# Reading a designed interface on an OHCU decarboxylase-like protein

## The two sequences and the site

The target is a 2-oxo-4-hydroxy-4-carboxy-5-ureidoimidazoline (OHCU) decarboxylase-like protein from *Watersipora subatra*; enzymes of this family act in the breakdown of uric acid. The binder is a small protein of three helices.

Target sequence: MLTISDVNEFSYEQFVDTFKNIIEKCPIAAGSIYEDRPFRSVSCLQASVRGFLKDLPYNAKIGLIRCNHDLVGKLATAGLLSKESTLEHRAAGLESLSTEEKAMMDKLNSKYKAKFGFPFVICSRKNDVSTILNGMEARLERDKDSEIATTLAEIENICWLRLSDIVKD

Starting binder sequence: EFFSRKLRKVLEAASNGLTPAVREALRDLLKALEKGVKLAKKQIKKLDDDDDDDDDDDDQKEFLKEMLEWFKKAMERIEEALNR

Folding the sequences together gives this model.
């Protein structure tokens, strides 16, 4: 594991390469927060990511969310998720769904995307299949702007766990 | 609003006086934005060169184009402030 001192000594290229997927498929997040060095702690790295997400224009927030994949969707079935996403889905039990659970997940993914125009995102390391399915149903009842805010908060939670896997104080 | 909190603060400082320190902060932000542009363009090129599934590439390219527009507008504002 890297220390904060190691991170503060990185070049731009080393920093981006190390943190390129702390926000899924968004190395730009890493590039943007590089300018906030030196970091005093892993929490300061997370605070910089939080600032990046809050400062995004509205359409970019939606675009960022759309870079994520459906839970147990086409790419997960084909084994094409990032290594981080693969481990996160495995931790939640998403690789061992019953046929009935898979069908319910497919139905809810479709309804969610039809309503909001972006995929359902949840920090799966903090949840199990039952909680995820209940969360999908509950969040379907929300308005789009509330759901964007909730989704970005979940992306922050994912980011924190990914950062904590890479760096220790 | 479509500018970062950091850029907005430095632009506000510039409206109160374009000191050498404020000029340096604007130049540093401009350099950071140029790196963001290069990184976004590199990502787009990688998506164009890959044999991967097209649907997910389209969403990622759309996000990158939105970010490029945002970076471009921010750079134009910085250049305007530096040219006063």
């Amino acid at each position: 594991m890297l220390t904060i001192s190691d991170v503060n000594e990185f070049s731009y290229e080393q920093f981006v390469d190390t943190f390129k997927n702390i926000i899924e498929k968004c190395p730009i997040a890493a590039g943007s927060i590089y300018e906030d060095r030196p970091f005093r702690s892993v929490s300061c790295l997370q605070a910089s990511v939080r600032g990046f997400l809050k400062d995004l224009p509205y359409n970019a927030k939606i675009g960022l969310i759309r870079c994520n994949h459906d839970l147990v969707g086409k790419l997960a079935t084909a084994g094409l998720l990032s290594k981080e996403s693969t481990l996160e889905h495995r931790a939640a039990g998403l690789e061992s769904l019953s046929t009935e659970e898979k069908a319910m997940m497919d139905k809810l993914n479709s309804k969610y995307k039809a309503k909001f125009g972006f995929p359902f995102v949840i920090c799966s390391r903090k949840n199990d299949v039952s909680t995820i399915l209940n969360g999908m149903e509950a969040r379907l009842e929300r308005d789009k702007d509330s759901e964007i805010a909730t989704t970005l908060a979940e992306i922050e939670n994912i980011c924190w766990l990914r950062l904590s896997d890479i760096v220790k104080d | 609003e479509f500018f970062s909190r950091k850029l907005r603060k430095v632009l506000e400082a510039a409206s109160n006086g374009l000191t050498p320190a404020v000029r340096e902060a604007l130049r540093d932000l401009l350099k950071a934005l140029e790196k963001g542009v290069k990184l976004a363009k590199k990502q787009i090129k990688k998506l164009d060169d890959d044999d991967d599934d097209d649907d997910d590439d389209d969403d990622q390219k759309e996000f990158l184009k939105e970010m490029l527009e945002w970076f471009k507008k921010a750079m134009e504002r910085i250049e305007e402030a530096l040219n006063r």

Every structure and every outcome below was computed, and no binding has been measured.

The site on the target was built mostly from helices and mixed three kinds of surface. Nonpolar residues such as I28, L56, A60, L64 and C67 offered places to bury greasy side chains. Acidic residues, among them E13, E35, D36 and D55, favored positive partners, while K25, R66 and K74 were basic. In the starting design, F63 on binder helix 3 packed among target C26, A60, G63, L64 and C67. Binder L39 packed on target V16, P27 and I28, and binder K6 formed a salt bridge with target D36.

## Helix 3 beside P57 and A60

The first variant carried W70E + F71Y, both on binder helix 3, and ranked about the same as the parent sequence, which stayed in place. W70 had packed on target P57, and E70 still did. F71 had packed on target I28, whereas Y71 scarcely reached it. Binder F63 picked up a contact with I28, which may have offset that loss.

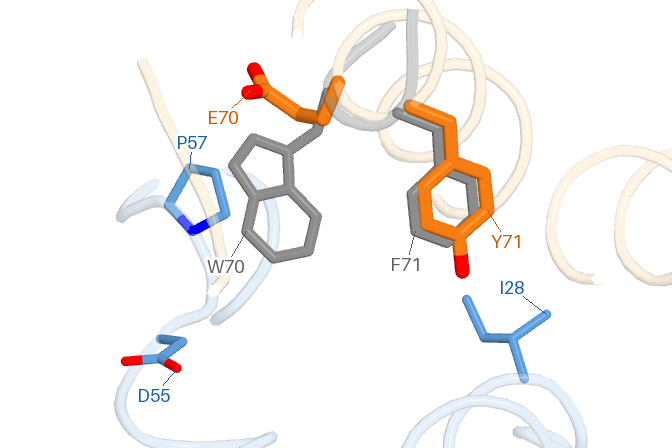
Close-up of W70E + F71Y, with the old side chains gray, the new ones orange and target residues I28, D55 and P57 blue. The close-ups each come from a single predicted structure, whose polar contacts are dashed; some don't hold up in repeat predictions, and the text doesn't count them.

D53E lengthened an acidic side chain in the loop before binder helix 3. Predicted affinity was essentially unchanged, and the parent sequence was kept. Neither D53 nor E53 had a steady contact with the target, so a small change that preserved the charge probably had little to act on.

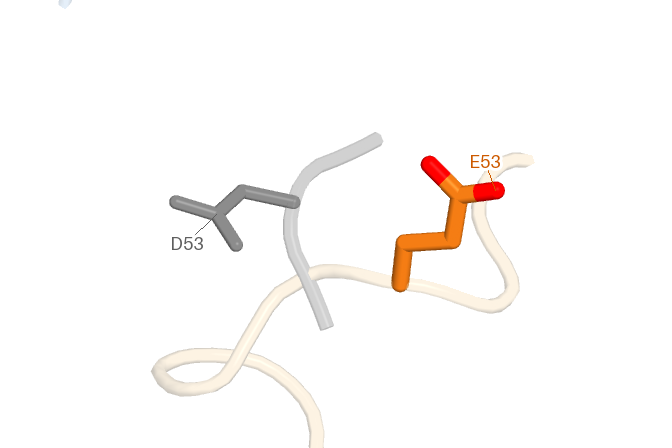
Close-up of D53E, with the old binder laid onto the new pose and no target residue near enough to be drawn.

The next variant, E66D, shortened an acid on binder helix 3. It too was level with the parent sequence, which was not replaced. E66 had packed on target A60; the shorter D66 only grazed N59. The charge was the same, and the lost packing was apparently of little consequence.

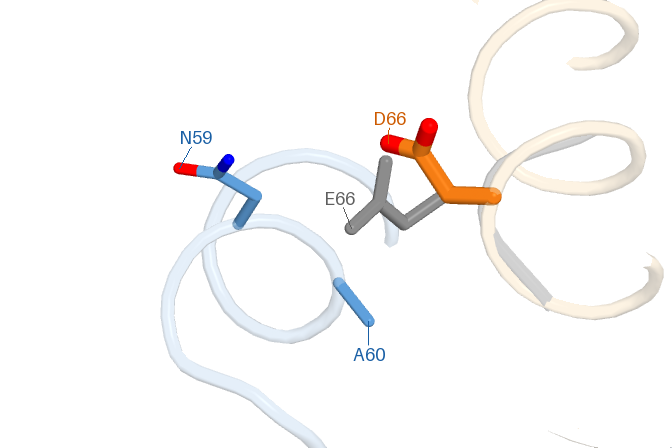
Close-up of E66D beside target residues N59 and A60.

K35E + W70N paired a charge reversal on binder helix 2 with a smaller, polar residue on helix 3. This variant ranked worse, so the parent sequence stood. At position 35 the new glutamate still packed on target Y12, as the lysine had, while N70 had only a marginal contact with P57. One plausible cost was the negative charge placed near Y12's acidic neighbor, E13, but the two substitutions were not separated.

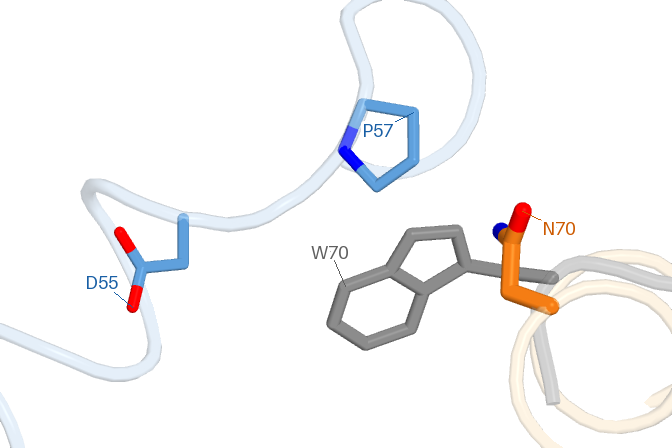
Close-up of W70N beside target residues D55 and P57.

## The pocket around C26, A60 and C67

F63Y added a single hydroxyl group to the phenylalanine at the center of binder helix 3. It was a far poorer predicted binder than the parent sequence, which was retained. F63 had packed on target C26, A60, G63, L64 and C67; Y63 kept C26, G63 and L64 but lost A60 and C67. The likely reason is that a polar group was poorly accommodated in a mostly nonpolar pocket.

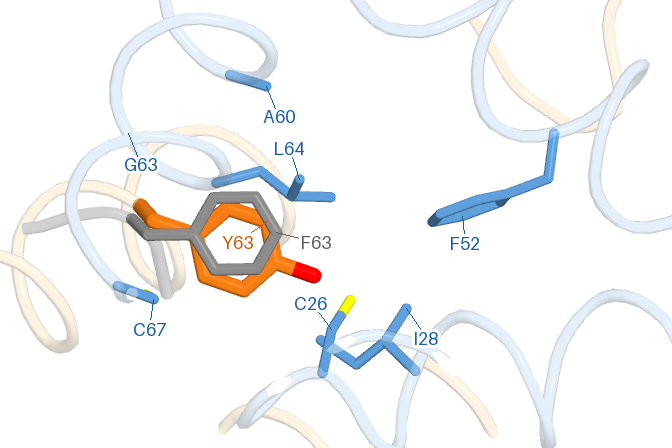
Close-up of F63Y with target residues C26, I28, F52, A60, G63, L64 and C67.

## Helix 2 and the N-terminal loop beside E35

L33R replaced a greasy residue on binder helix 2 with a long, positively charged one. The variant ranked better and became the new parent sequence. L33 had made no steady contact with the target, whereas R33 packed on target E35 and formed a salt bridge with it. That pairing of opposite charges probably helped, although the whole pose also shifted: binder F2 gained packing on D55 and L56, binder S4 gained a hydrogen bond to E35, and L39 lost its contacts with V16 and I28.

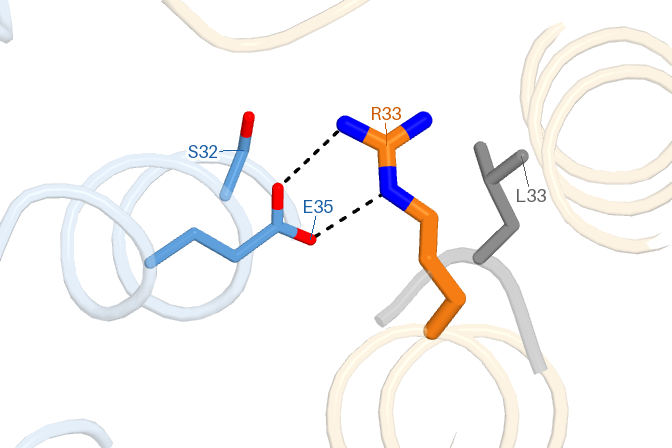
Close-up of L33R beside target residues S32 and E35.

S4T made a small enlargement in the binder's N-terminal loop. Predicted affinity fell, and the parent sequence was unchanged. S4 had both hydrogen-bonded to and packed on target E35; T4 kept the hydrogen bond but not the packing. Nearby, binder F2 lost its contacts with F52, D55 and L56. The extra bulk of threonine may have disturbed this loop.

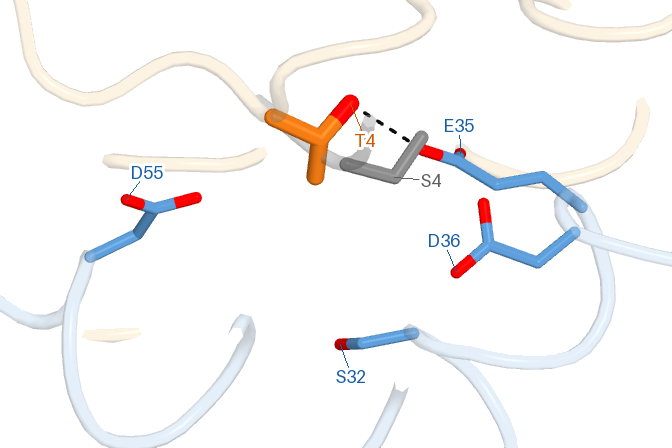
Close-up of S4T with target residues S32, E35, D36 and D55.

## The contacts with E35 and R66

S4T + D59N combined the same loop substitution with the loss of a negative charge at the start of binder helix 3. The pair was expected to reduce affinity, and the parent sequence was carried on. T4 now made only slight contact with target E35 and D55. N59, by contrast, kept D59's packing on target R66 and added hydrogen bonds to its side chain and backbone. The weakened contact at E35 may have outweighed that gain, but the pair cannot show what either substitution did alone.

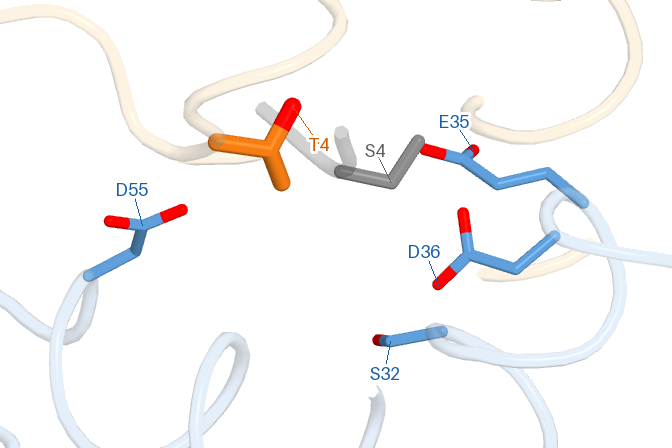
Close-up of S4T, from the variant that also carried D59N, with target residues S32, E35, D36 and D55.

D59T, tried alone, ranked lower than the parent sequence and was not adopted. D59 had packed on target R66; T59 did the same and also hydrogen-bonded to it. The contacts at this position therefore do not explain the drop. Binder F63 lost its packing on C67, which may be part of the answer.

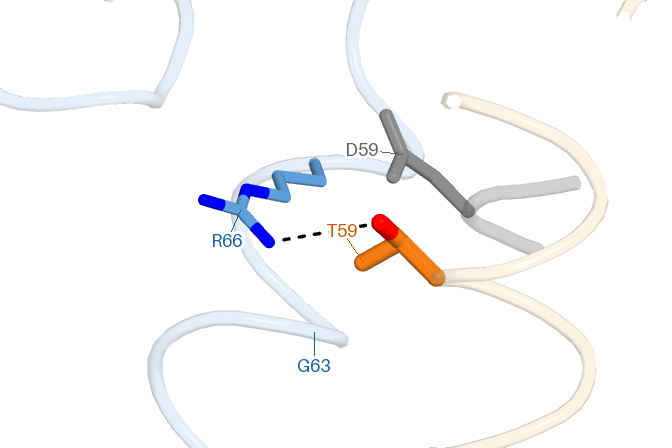
Close-up of D59T beside target residues G63 and R66.

S4T + A21E returned to the loop and added an acid on binder helix 2. It was a poorer predicted binder, leaving the parent sequence as it was. T4 preserved both the hydrogen bond and the packing on target E35, and neither A21 nor E21 had a steady target contact. The backbones of binder R5 and K6, however, lost their hydrogen bonds to target D36. Threonine's bulk may again have disturbed the loop, though A21E could have contributed.

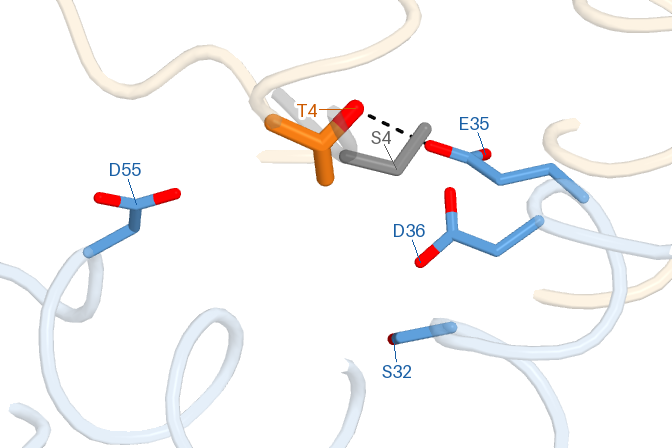
Close-up of S4T, from the variant that also carried A21E, with target residues S32, E35, D36 and D55.

## Helix 2 beside Y12, helix 3 beside R66

G36T + D59N gave helix 2 a side chain where it had none and put asparagine at position 59. Predicted affinity rose, and this variant became the parent sequence. The backbone hydrogen bond from position 36 to target Y12 remained, while the side chain of T36 added another and packed on I28. N59 packed on R66 and hydrogen-bonded to its side chain and backbone, where D59 had only packed. The added contacts at both positions plausibly helped, but their shares cannot be divided.

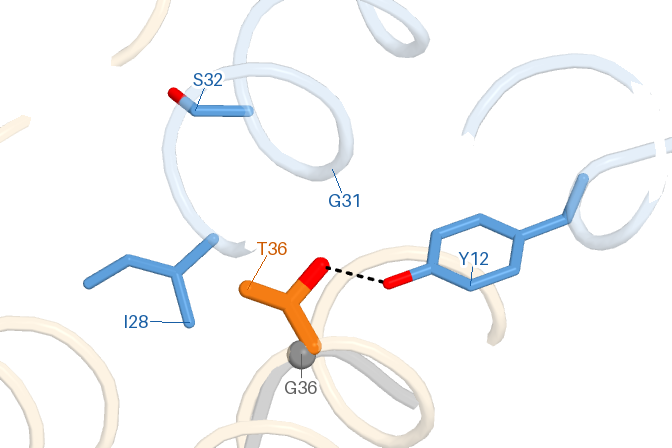
Close-up of G36T beside target residues Y12, I28, G31 and S32.

R33K + F63R exchanged one positive residue for another on helix 2 and put a charge in the helix 3 pocket. This variant ranked worse, and the parent sequence held its place. K33 kept the salt bridge with target E35. R63 still packed on A60, G63 and L64 but lost the phenylalanine's contacts with C26, I28 and C67. A charged side chain is a doubtful replacement for an aromatic one in so nonpolar a pocket, although the pair leaves some uncertainty about R33K.

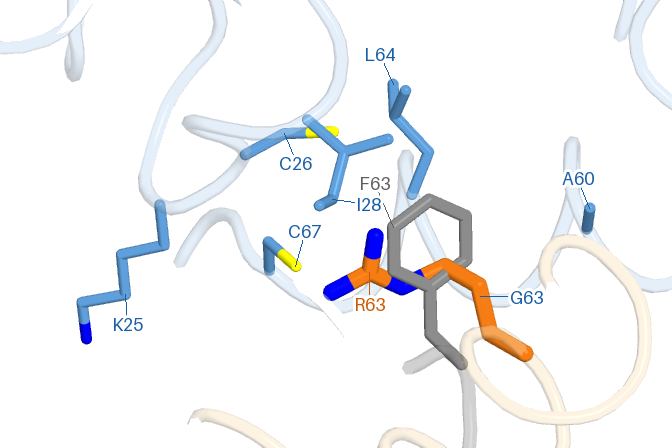
Close-up of F63R with target residues K25, C26, I28, A60, G63, L64 and C67.

## Helix 3 from K25 to H69, and back to P57

Q60R + K61I altered neighboring residues on binder helix 3. The predicted result was no real change, so the parent sequence was kept. R60 preserved Q60's side-chain hydrogen bond to the backbone of target K25 and its packing on C67, while adding packing on K25. Position 61 had no steady contact before or after. Retention of the main contacts fits the flat outcome.

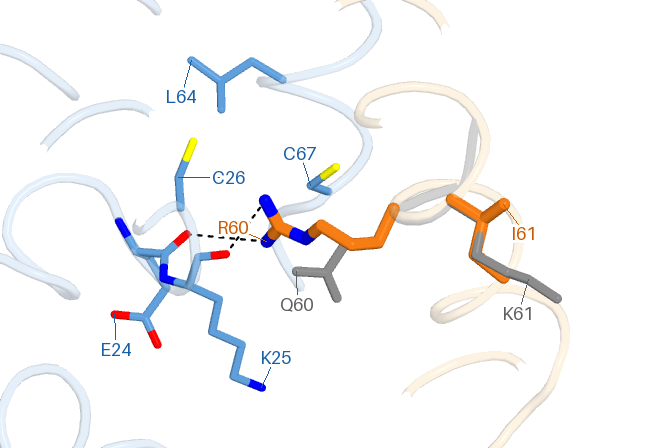
Close-up of Q60R + K61I with target residues E24, K25, C26, L64 and C67.

K46D + E66I changed a residue at the end of helix 2 and another on helix 3. It ranked level with the parent sequence, which was not replaced. Position 46 touched nothing steadily in either form. I66 packed on target N59 and A60 just as E66 had, suggesting that a charge was not essential there.

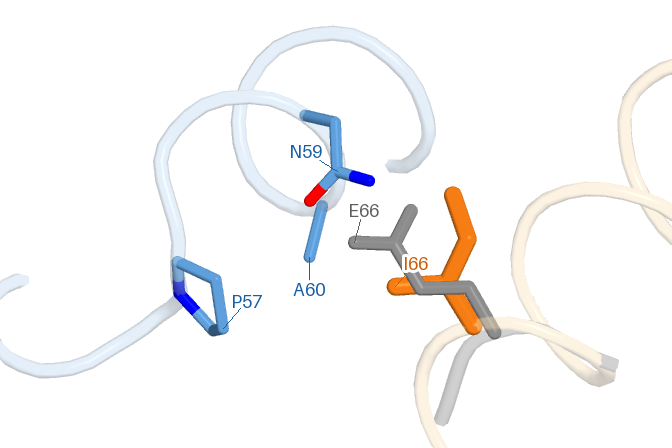
Close-up of E66I beside target residues P57, N59 and A60.

D56L exchanged an acid for a greasy side chain on helix 3. Predicted affinity was about equal, and the parent sequence continued. D56 had hydrogen-bonded to target H69; L56 instead packed on H69 and C67. Nonpolar packing may have compensated for the lost hydrogen bond, even though binder D54 also lost its salt bridge with target K74.

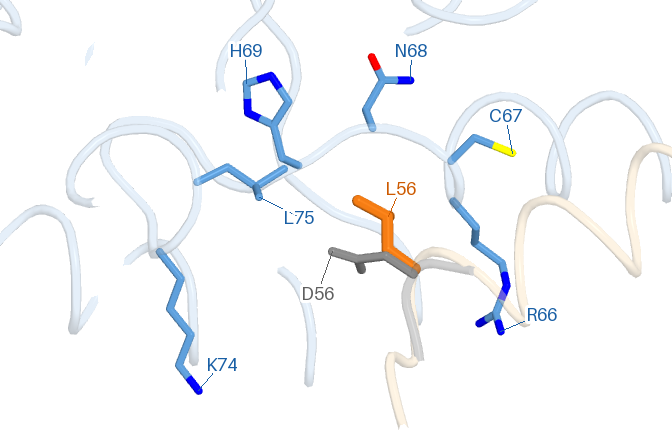
Close-up of D56L with target residues R66, C67, N68, H69, K74 and L75.

W70E revisited the helix 3 position facing target P57, this time alone. It neither gained nor lost appreciably in rank, and the parent sequence was left intact. E70 packed on P57, as W70 had, which may explain the tolerance. Elsewhere, N59 lost its hydrogen bonds to R66 and D54 its salt bridge with K74, with no clear predicted penalty.

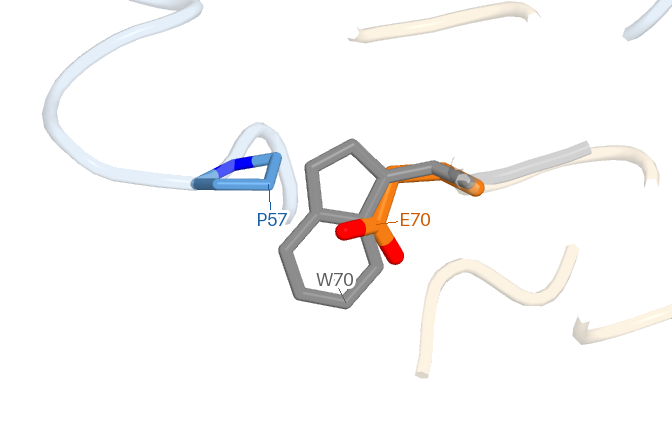
Close-up of W70E beside target residue P57.

## The finished interface

The best design overall was the parent sequence established by G36T + D59N, which also carried L33R. It ranked better than the starting design, and its interface was predicted with confidence.

Final binder sequence: EFFSRKLRKVLEAASNGLTPAVREALRDLLKAREKTVKLAKKQIKKLDDDDDDDDDDDNQKEFLKEMLEWFKKAMERIEEALNR

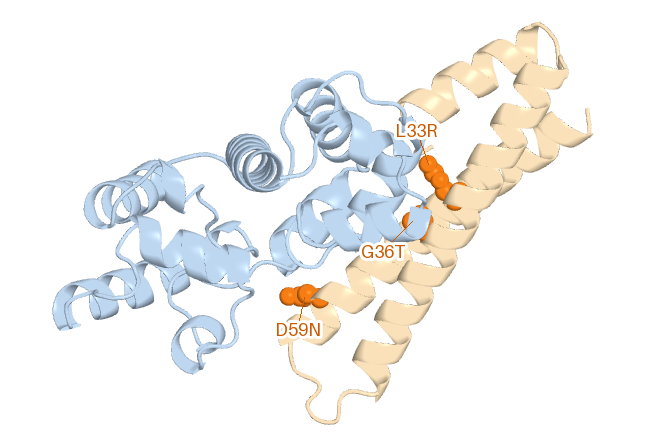
The whole final complex, with the target pale blue, the binder pale orange and the side chains that differ from the start shown as orange spheres.

## What this target wants from a binder

The predictions favor a nonpolar aromatic side chain at binder position 63, filling the pocket formed by target C26, I28, A60, G63, L64 and C67. Phenylalanine suited it; tyrosine alone was much worse, and arginine was worse in a paired variant. Polar or charged groups are best avoided there.

Beside target E35, they favor a positive side chain at position 33 and a small serine at position 4. Arginine at 33 improved on leucine, while lysine remains unresolved because it was tried only alongside F63R. Threonine at 4 ranked worse alone and in both pairings, even when its contacts with E35 survived.

Threonine at 36, facing Y12 and I28, and asparagine at 59, facing R66, are favored together; neither has been credited separately. Threonine at 59 is better avoided, and a hydrogen bond to R66 is no guarantee of improvement. Near Y12 and E13, lysine at 35 is the safer choice, since glutamate appeared only in a poorer pair.

Other positions look more forgiving. Position 70 accepted tryptophan or glutamate against P57, position 66 accepted acids or isoleucine near A60, and position 56 accepted aspartate or leucine beside H69. Arginine at 60 was also tolerated alongside K61I. The broader lesson is to match the character of each patch, then check whether a new contact has disturbed its neighbors.